# Design review: a minibinder against a Ref family recombination nuclease

The target is the Ref family recombination enhancement nuclease from Xanthomonadaceae, possibly a single domain of it.

Target sequence: MKRGRSTGNQTVEEAAWIRDVKKIGCLCCMAKGYRWDEDGPLAEAHHLLSGGIRRGHLFTVGLCAWHHRGVKAVDGWSIPMHRRKLGPSLMDGSVTFRAAFGDDESLLGWQRELVKAHRRAAA

Starting binder, a 65-residue minibinder: RRERRRRNFREALRELKEKGADVSEFEGLTSDEDINRALGKLMFIAMQVKNGPALVAFIAHIARQ

Folding the sequences together gives this model.
Amino acid sequence: MKRGRSTGNQTVEEAAWIRDVKKIGCLCCMAKGYRWDEDGPLAEAHHLLSGGIRRGHLFTVGLCAWHHRGVKAVDGWSIPMHRRKLGPSLMDGSVTFRAAFGDDESLLGWQRELVKAHRRAAA
Amino acid sequence: RRERRRRNFREALRELKEKGADVSEFEGLTSDEDINRALGKLMFIAMQVKNGPALVAFIAHIARQ
């Protein structure tokens, strides 16, 4: 059974994390200067792995369909245009992706700071 | 509102520059659209400097103004 595709078996904290991650948007689009509002590609929760196994719902980062799955995410853009403007996807290989955007711990650290800022703005 | 965002944006650039980051491509940006595009890049840069998390938090705050 794969976990993390829904909020079904998640704790309240895990569900809140996934919700915030998706609402904040794709980290890699942001790194390239694209901050999508309500009409842009949605962020998906990408589960980070350790030894090939998901680490859990709190170890997720927001990536759009291009960065996460290598598919078209922006209407009207070709696949080469996605790669040129948004950088590599995970499907282009983990070495290439890490060279462009950093490793899992770096991205998770960035995601955590964004969630903190997001939650403070709501207070 | 725009004045506060522009002031905070320039503050973020100054802080990153003091920490050794190359922020030259962002100097002189004045439009809200240009600043909005720059903030994500600046957060990515901030994650790479010493004490970066505090700067990321500040830049993320600017992005929400």

The structures and the effect of every sequence change below were computed with a structure prediction model; none was measured.

## Step 1: M43A

Met43 sat on the binder's second helix, where its side chain packed against Trp110 and Leu114 of the target. The mutation cut that long, flexible, nonpolar chain back to a single methyl group.

For the M43A variant, we expected binding to be weaker than the starting design's, by a plain margin, so Met43 stayed. The prediction did not place the variant reliably enough to list new contacts. Ala43 offers much less nonpolar surface to the target's Trp110 and Leu114, which probably contributed to the loss.

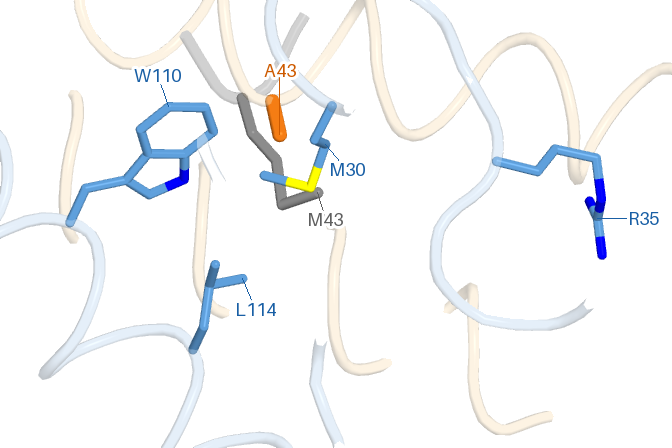
Close-up of M43A, with the old side chain in gray, the new one in orange and target residues Met30, Arg35, Trp110 and Leu114 in blue. In every panel, a dashed line is a polar contact in that particular model; the text goes by what most predictions agree on, which may be fewer bonds.

## Step 2: K41Q

Lys41, also on helix 2, shared a backbone-to-backbone hydrogen bond with the target's Met30, and it packed against Lys32 and Gly33 of the target. The mutation replaced a positively charged side chain with a neutral, polar one.

Predicted binding to the target was examined for K41Q, and the result was a plain gain over the starting design. K41Q was carried forward and became the running best. Gln41 kept the hydrogen bond and both packing contacts. Elsewhere, the binder's Met47 gained a contact with Ser106, while its Pro53 lost one with Glu113. A likely reason for the gain is that the binder no longer set a positive charge beside the target's Lys32.

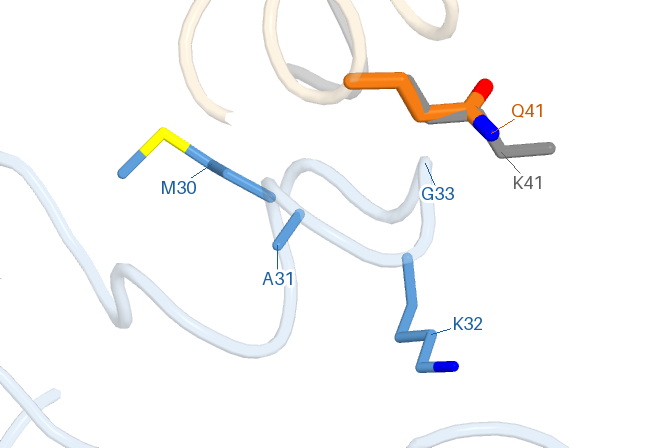
Close-up of K41Q beside target residues Met30, Ala31, Lys32 and Gly33.

## Step 3: F44W

Phe44 on helix 2 packed against three target residues: Ala31, Phe101 and Trp110. The mutation kept an aromatic side chain but made it larger, with a two-ring indole in place of a single ring.

Computed scoring of F44W against the target placed it far below the running best, so Phe44 was retained. No trustworthy set of new contacts came with the result. The extra bulk of tryptophan may have been more than this site could take, even though its aromatic character was preserved.

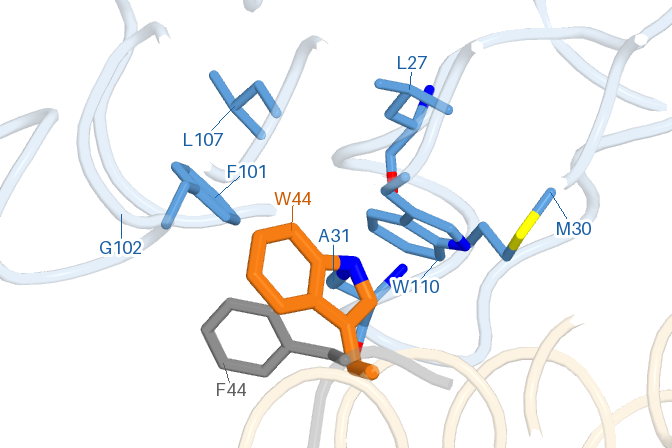
Close-up of F44W with target residues Leu27, Met30, Ala31, Phe101, Gly102, Leu107 and Trp110.

## Step 4: G40R

Gly40 lay on helix 2, just before Gln41. With no side chain, it made only slight contact with the target's Met30, Ala31 and Trp110. The mutation put a long, positively charged side chain there.

With G40R installed, the binder was predicted to prove a much inferior one, and the glycine was kept. The model gave no dependable placement for Arg40 at the interface. Going from no side chain to one of the largest probably demanded room that was not available so close to the target.

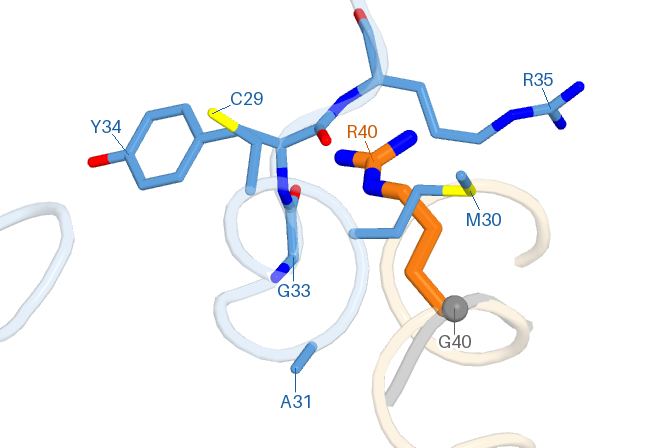
Close-up of G40R, the variant laid onto the earlier design's pose, with target residues Cys29, Met30, Ala31, Gly33, Tyr34 and Arg35.

## Step 5: Q41N

Gln41, introduced at step 2, held the backbone-to-backbone hydrogen bond with the target's Met30 and packed against Lys32 and Gly33. The mutation kept the amide group but shortened the side chain by one carbon.

Once Q41N was made, the interaction with the target was, by prediction, severely undermined. Gln41 remained in the running best. The variant's contacts could not be read with any confidence. Since charge and functional group were unchanged, the shorter reach of asparagine is the likeliest difference to matter.

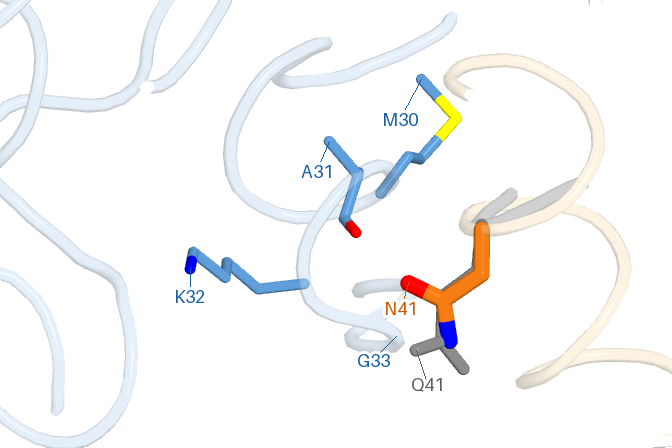
Close-up of Q41N, the variant laid onto the earlier design's pose, with target residues Met30, Ala31, Lys32 and Gly33.

## Step 6: M47E

Met47, one helical turn beyond Met43 on helix 2, packed against Ser106 and Trp110 of the target. The mutation exchanged a nonpolar side chain for a negatively charged one of comparable length.

With M47E, the predicted affinity of the binder for the target fell a long way, and Met47 was kept. What Glu47 would touch remained unresolved. A charged group is costly to bury against a large aromatic surface such as the target's Trp110, which plausibly accounts for the loss.

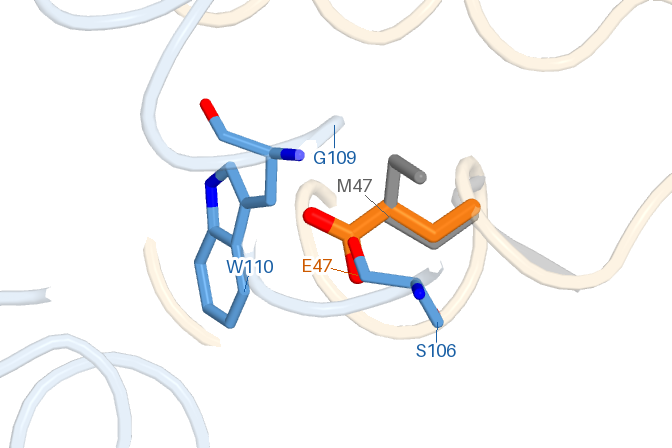
Close-up of M47E, the variant laid onto the earlier design's pose, with target residues Ser106, Gly109 and Trp110.

## Step 7: G40P

This step returned to Gly40, still in light contact with the target's Met30, Ala31 and Trp110. The mutation introduced proline, whose side chain closes back onto its own backbone.

For the G40P variant, we expected binding to be far weaker than the running best's, and the glycine stayed. No new interface could be described reliably. Proline adds bulk and also tends to disturb a helix when placed inside one; either effect could have contributed.

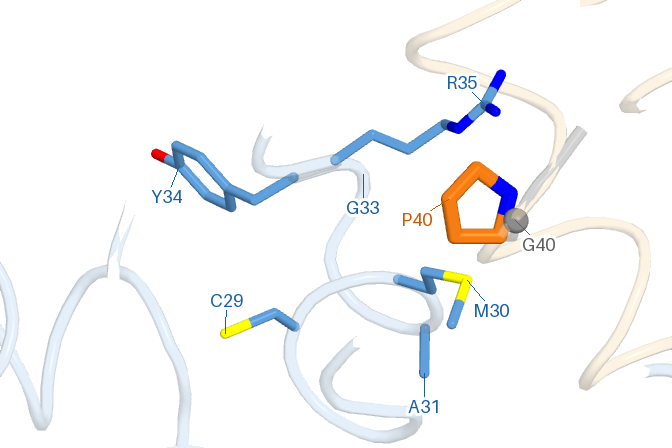
Close-up of G40P, the variant laid onto the earlier design's pose, with target residues Cys29, Met30, Ala31, Gly33, Tyr34 and Arg35.

## Step 8: G40A

The next mutation at Gly40 was the smallest available, adding one methyl group where the glycine lightly met the target's Met30, Ala31 and Trp110. Alanine is also well suited to helices.

Predicted binding to the target was examined for G40A, and the result was a large loss relative to the running best. Gly40 was retained. The variant's own contacts were too uncertain to report. Because alanine brings neither charge nor much bulk, the result suggests that there was very little spare room at this position.

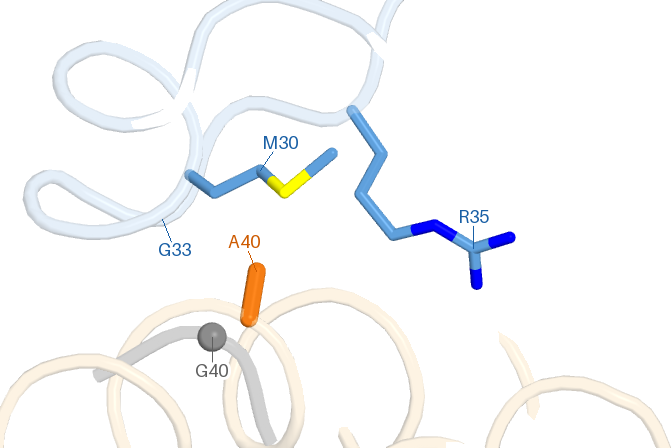
Close-up of G40A with target residues Met30, Gly33 and Arg35.

## Step 9: G40E

Here Gly40, with the same slight contacts to the target's Met30, Ala31 and Trp110, was replaced by glutamate. This added a long side chain carrying a negative charge, opposite in sign to the arginine of step 4.

Computed scoring of G40E against the target placed it far below the running best, which again kept its glycine. There was no firm prediction of where Glu40 would sit. With side chains of either charge and a neutral alanine all scoring poorly, added size is a more consistent explanation than charge.

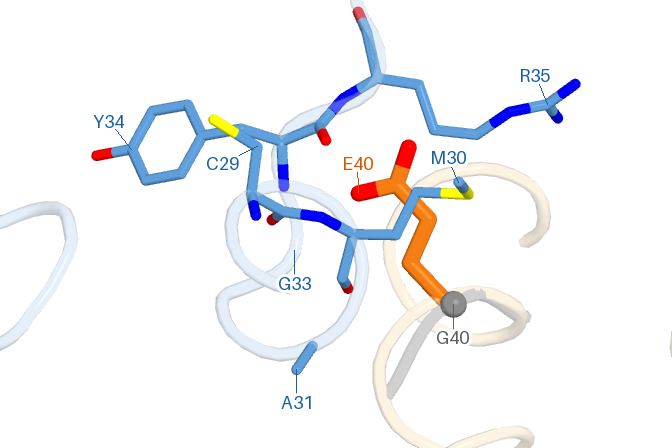
Close-up of G40E, the variant laid onto the earlier design's pose, with target residues Cys29, Met30, Ala31, Gly33, Tyr34 and Arg35.

## Step 10: M47D

Met47 was still packed against the target's Ser106 and Trp110. This mutation introduced aspartate, which carries the same negative charge as glutamate on a shorter side chain.

With M47D installed, the binder was predicted to prove a much inferior one, and Met47 was kept. The new contacts could not be determined. As with glutamate, the probable problem was a charge placed where the target presents the broad, mostly nonpolar face of Trp110.

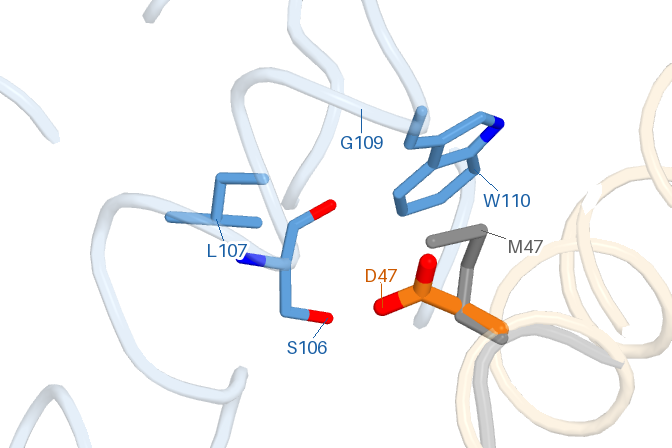
Close-up of M47D, the variant laid onto the earlier design's pose, with target residues Ser106, Leu107, Gly109 and Trp110.

## Step 11: M43L

Met43 continued to pack against Trp110 and Leu114 of the target. Leucine is similarly nonpolar and close in size, but branched and less flexible.

Once M43L was made, the interaction with the target was, by prediction, severely undermined, so Met43 stayed. No reliable contacts were available for Leu43. Hydrophobicity hardly changed and so does not explain the result; the difference in side-chain shape may, but the contacts do not settle it.

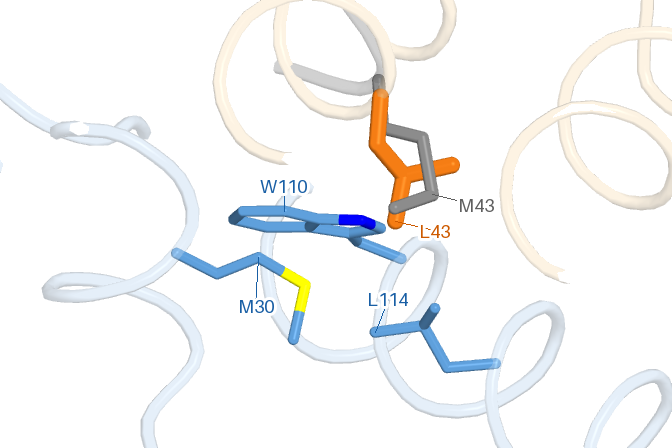
Close-up of M43L with target residues Met30, Trp110 and Leu114.

## Step 12: M47F

Met47's neighbors on the target were Ser106 and Trp110. The mutation kept the position nonpolar but replaced a flexible chain with a rigid aromatic ring.

With M47F, the predicted affinity of the binder for the target fell by a plain margin, and Met47 remained. The model did not settle on a clear arrangement for Phe47. The ring's bulk and stiffness may have fitted poorly here, although its nonpolar character suited the surroundings.

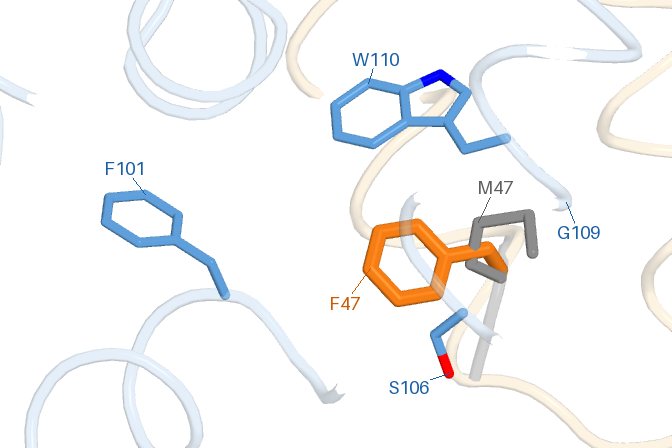
Close-up of M47F with target residues Phe101, Ser106, Gly109 and Trp110.

## Step 13: M43F

The same exchange, methionine for phenylalanine, was then made at Met43, which packed against the target's Trp110 and Leu114.

For the M43F variant, we expected binding to be far weaker than the running best's, and Met43 was kept. Its new contacts were not predicted with confidence. A bulky, rigid ring was probably a poor substitute for a slim, flexible chain at this site.

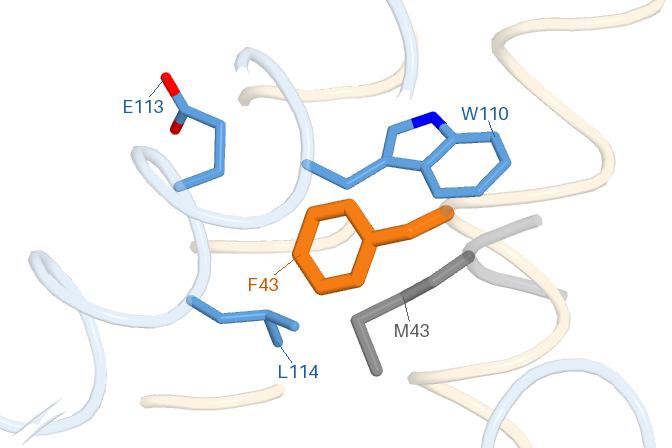
Close-up of M43F with target residues Trp110, Glu113 and Leu114.

## Step 14: F44A

Phe44 packed against Ala31, Phe101 and Trp110 of the target. This mutation removed the aromatic ring and left only a methyl group.

Predicted binding to the target was examined for F44A, and the result was a large loss relative to the running best. Phe44 stayed in place. No dependable contacts were found for Ala44. Losing the ring probably gave up much of the nonpolar surface shared with those three target residues.

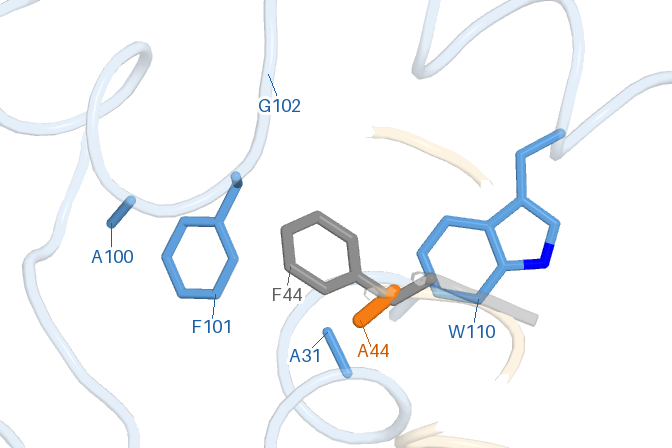
Close-up of F44A, the variant laid onto the earlier design's pose, with target residues Ala31, Ala100, Phe101, Gly102 and Trp110.

## Step 15: R37Y

Arg37, near the start of helix 2, packed against the target's Gly33. The mutation exchanged its long, positively charged side chain for a neutral aromatic one with a hydroxyl group.

Computed scoring of R37Y against the target placed it far below the running best, so Arg37 was retained. The placement of Tyr37 was unclear, and a single contact with glycine does not explain so large a drop.

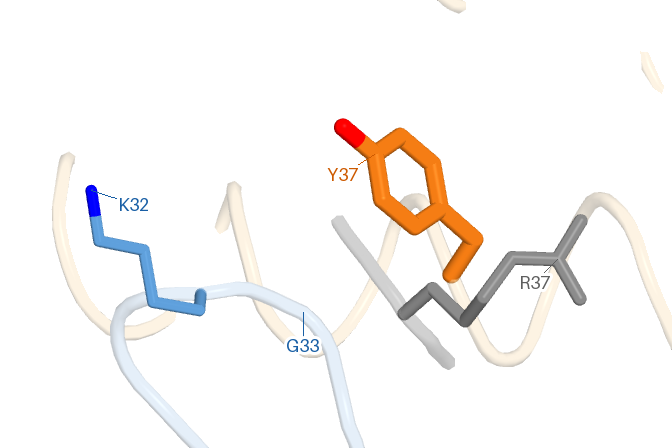
Close-up of R37Y with target residues Lys32 and Gly33.

## Step 16: M43V

Met43 still lay against the target's Trp110 and Leu114. Valine kept the site nonpolar but was shorter and branched close to the backbone.

With M43V installed, the binder was predicted to prove a much inferior one, and the methionine was kept. Val43's contacts remained undefined. Its shorter reach probably counted against it, since nonpolar character was again preserved.

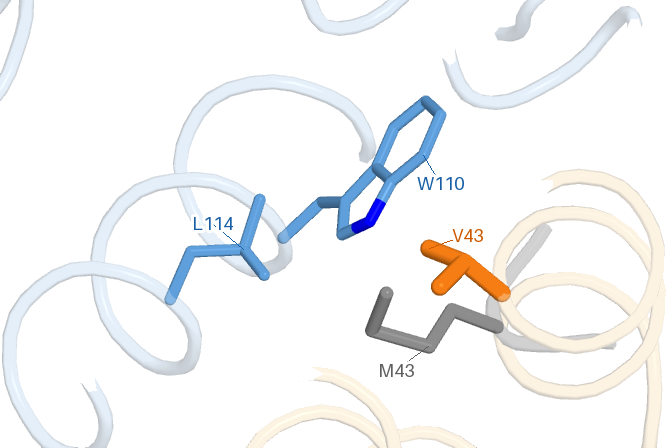
Close-up of M43V with target residues Trp110 and Leu114.

## Step 17: R64F

Arg64 sat near the end of helix 3, the binder's last, and in the running best it packed against the target's Ala117. The mutation replaced a charged, flexible side chain with a nonpolar aromatic ring.

Once R64F was made, the interaction with the target was, by prediction, greatly strengthened, and the mutation was carried forward. Phe64 packed against Ile24, Trp36, Leu114, Ala117 and His118 of the target. An aromatic ring likely suited this largely nonpolar group better than a charged chain did.

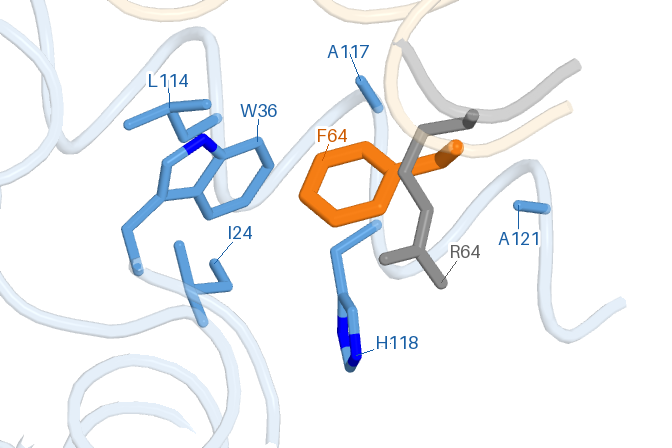
Close-up of R64F with target residues Ile24, Trp36, Leu114, Ala117, His118 and Ala121.

## Step 18: M47L

Met47 packed against the target's Ser106 and Trp110 in the running best, which now included Phe64. The mutation substituted leucine, nonpolar and similar in size but more compact.

With M47L, the predicted affinity of the binder for the target rose by a plain margin, and the mutation was kept. Leu47 packed against Trp110, while the contact with Ser106 was lost. A compact nonpolar side chain may simply suit Trp110 better, though the contact list alone does not show why.

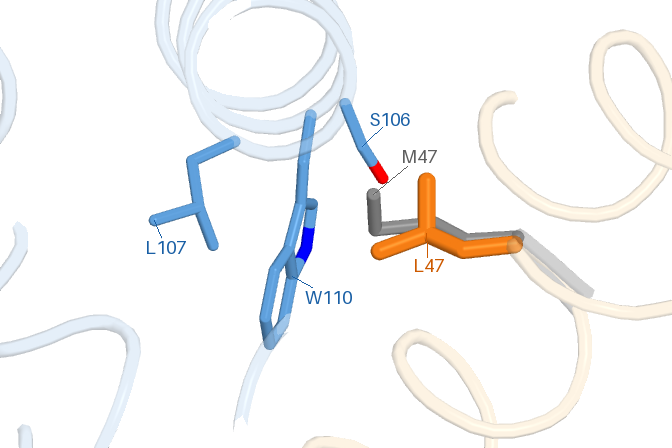
Close-up of M47L with target residues Ser106, Leu107 and Trp110.

## The resulting design

The overall best was the step 18 design, which combined K41Q, R64F and M47L and was predicted to bind far better than the starting binder.

Final binder: RRERRRRNFREALRELKEKGADVSEFEGLTSDEDINRALGQLMFIALQVKNGPALVAFIAHIAFQ

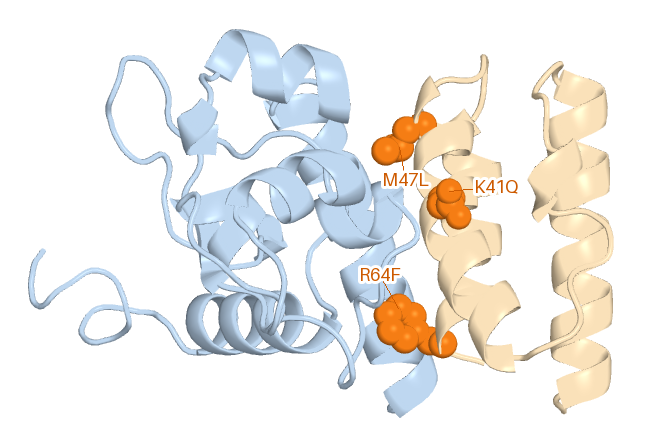
The whole final complex, with the target in pale blue, the binder in pale orange and the side chains that differ from the start as orange spheres.

## What this target wants from a binder

The predictions favor a nonpolar stripe along helix 2, set against the target's Trp110 and its neighbors. Position 44 called for phenylalanine: both the larger tryptophan and the much smaller alanine scored far lower. Position 43 favored methionine over alanine, leucine, phenylalanine and valine, so being nonpolar was not enough. Position 47 favored leucine, then methionine; phenylalanine did worse than methionine, and acidic side chains are best avoided. Leucine was tried only after Phe64 was in place, so its benefit in the earlier background is unknown.

At position 40, glycine is the safe choice, since every side chain tried there, even a methyl group, brought a large predicted loss. Position 41, beside the target's Lys32, favored a neutral glutamine over lysine, and the shorter asparagine did not substitute for it. Arg37 is best left alone on present evidence, although only tyrosine was tested and the reason is unclear.

On helix 3, position 64 favored an aromatic, nonpolar side chain that can reach the target's Ile24, Leu114, Ala117 and His118. Phenylalanine was the only replacement tried, so other large nonpolar residues remain an open question.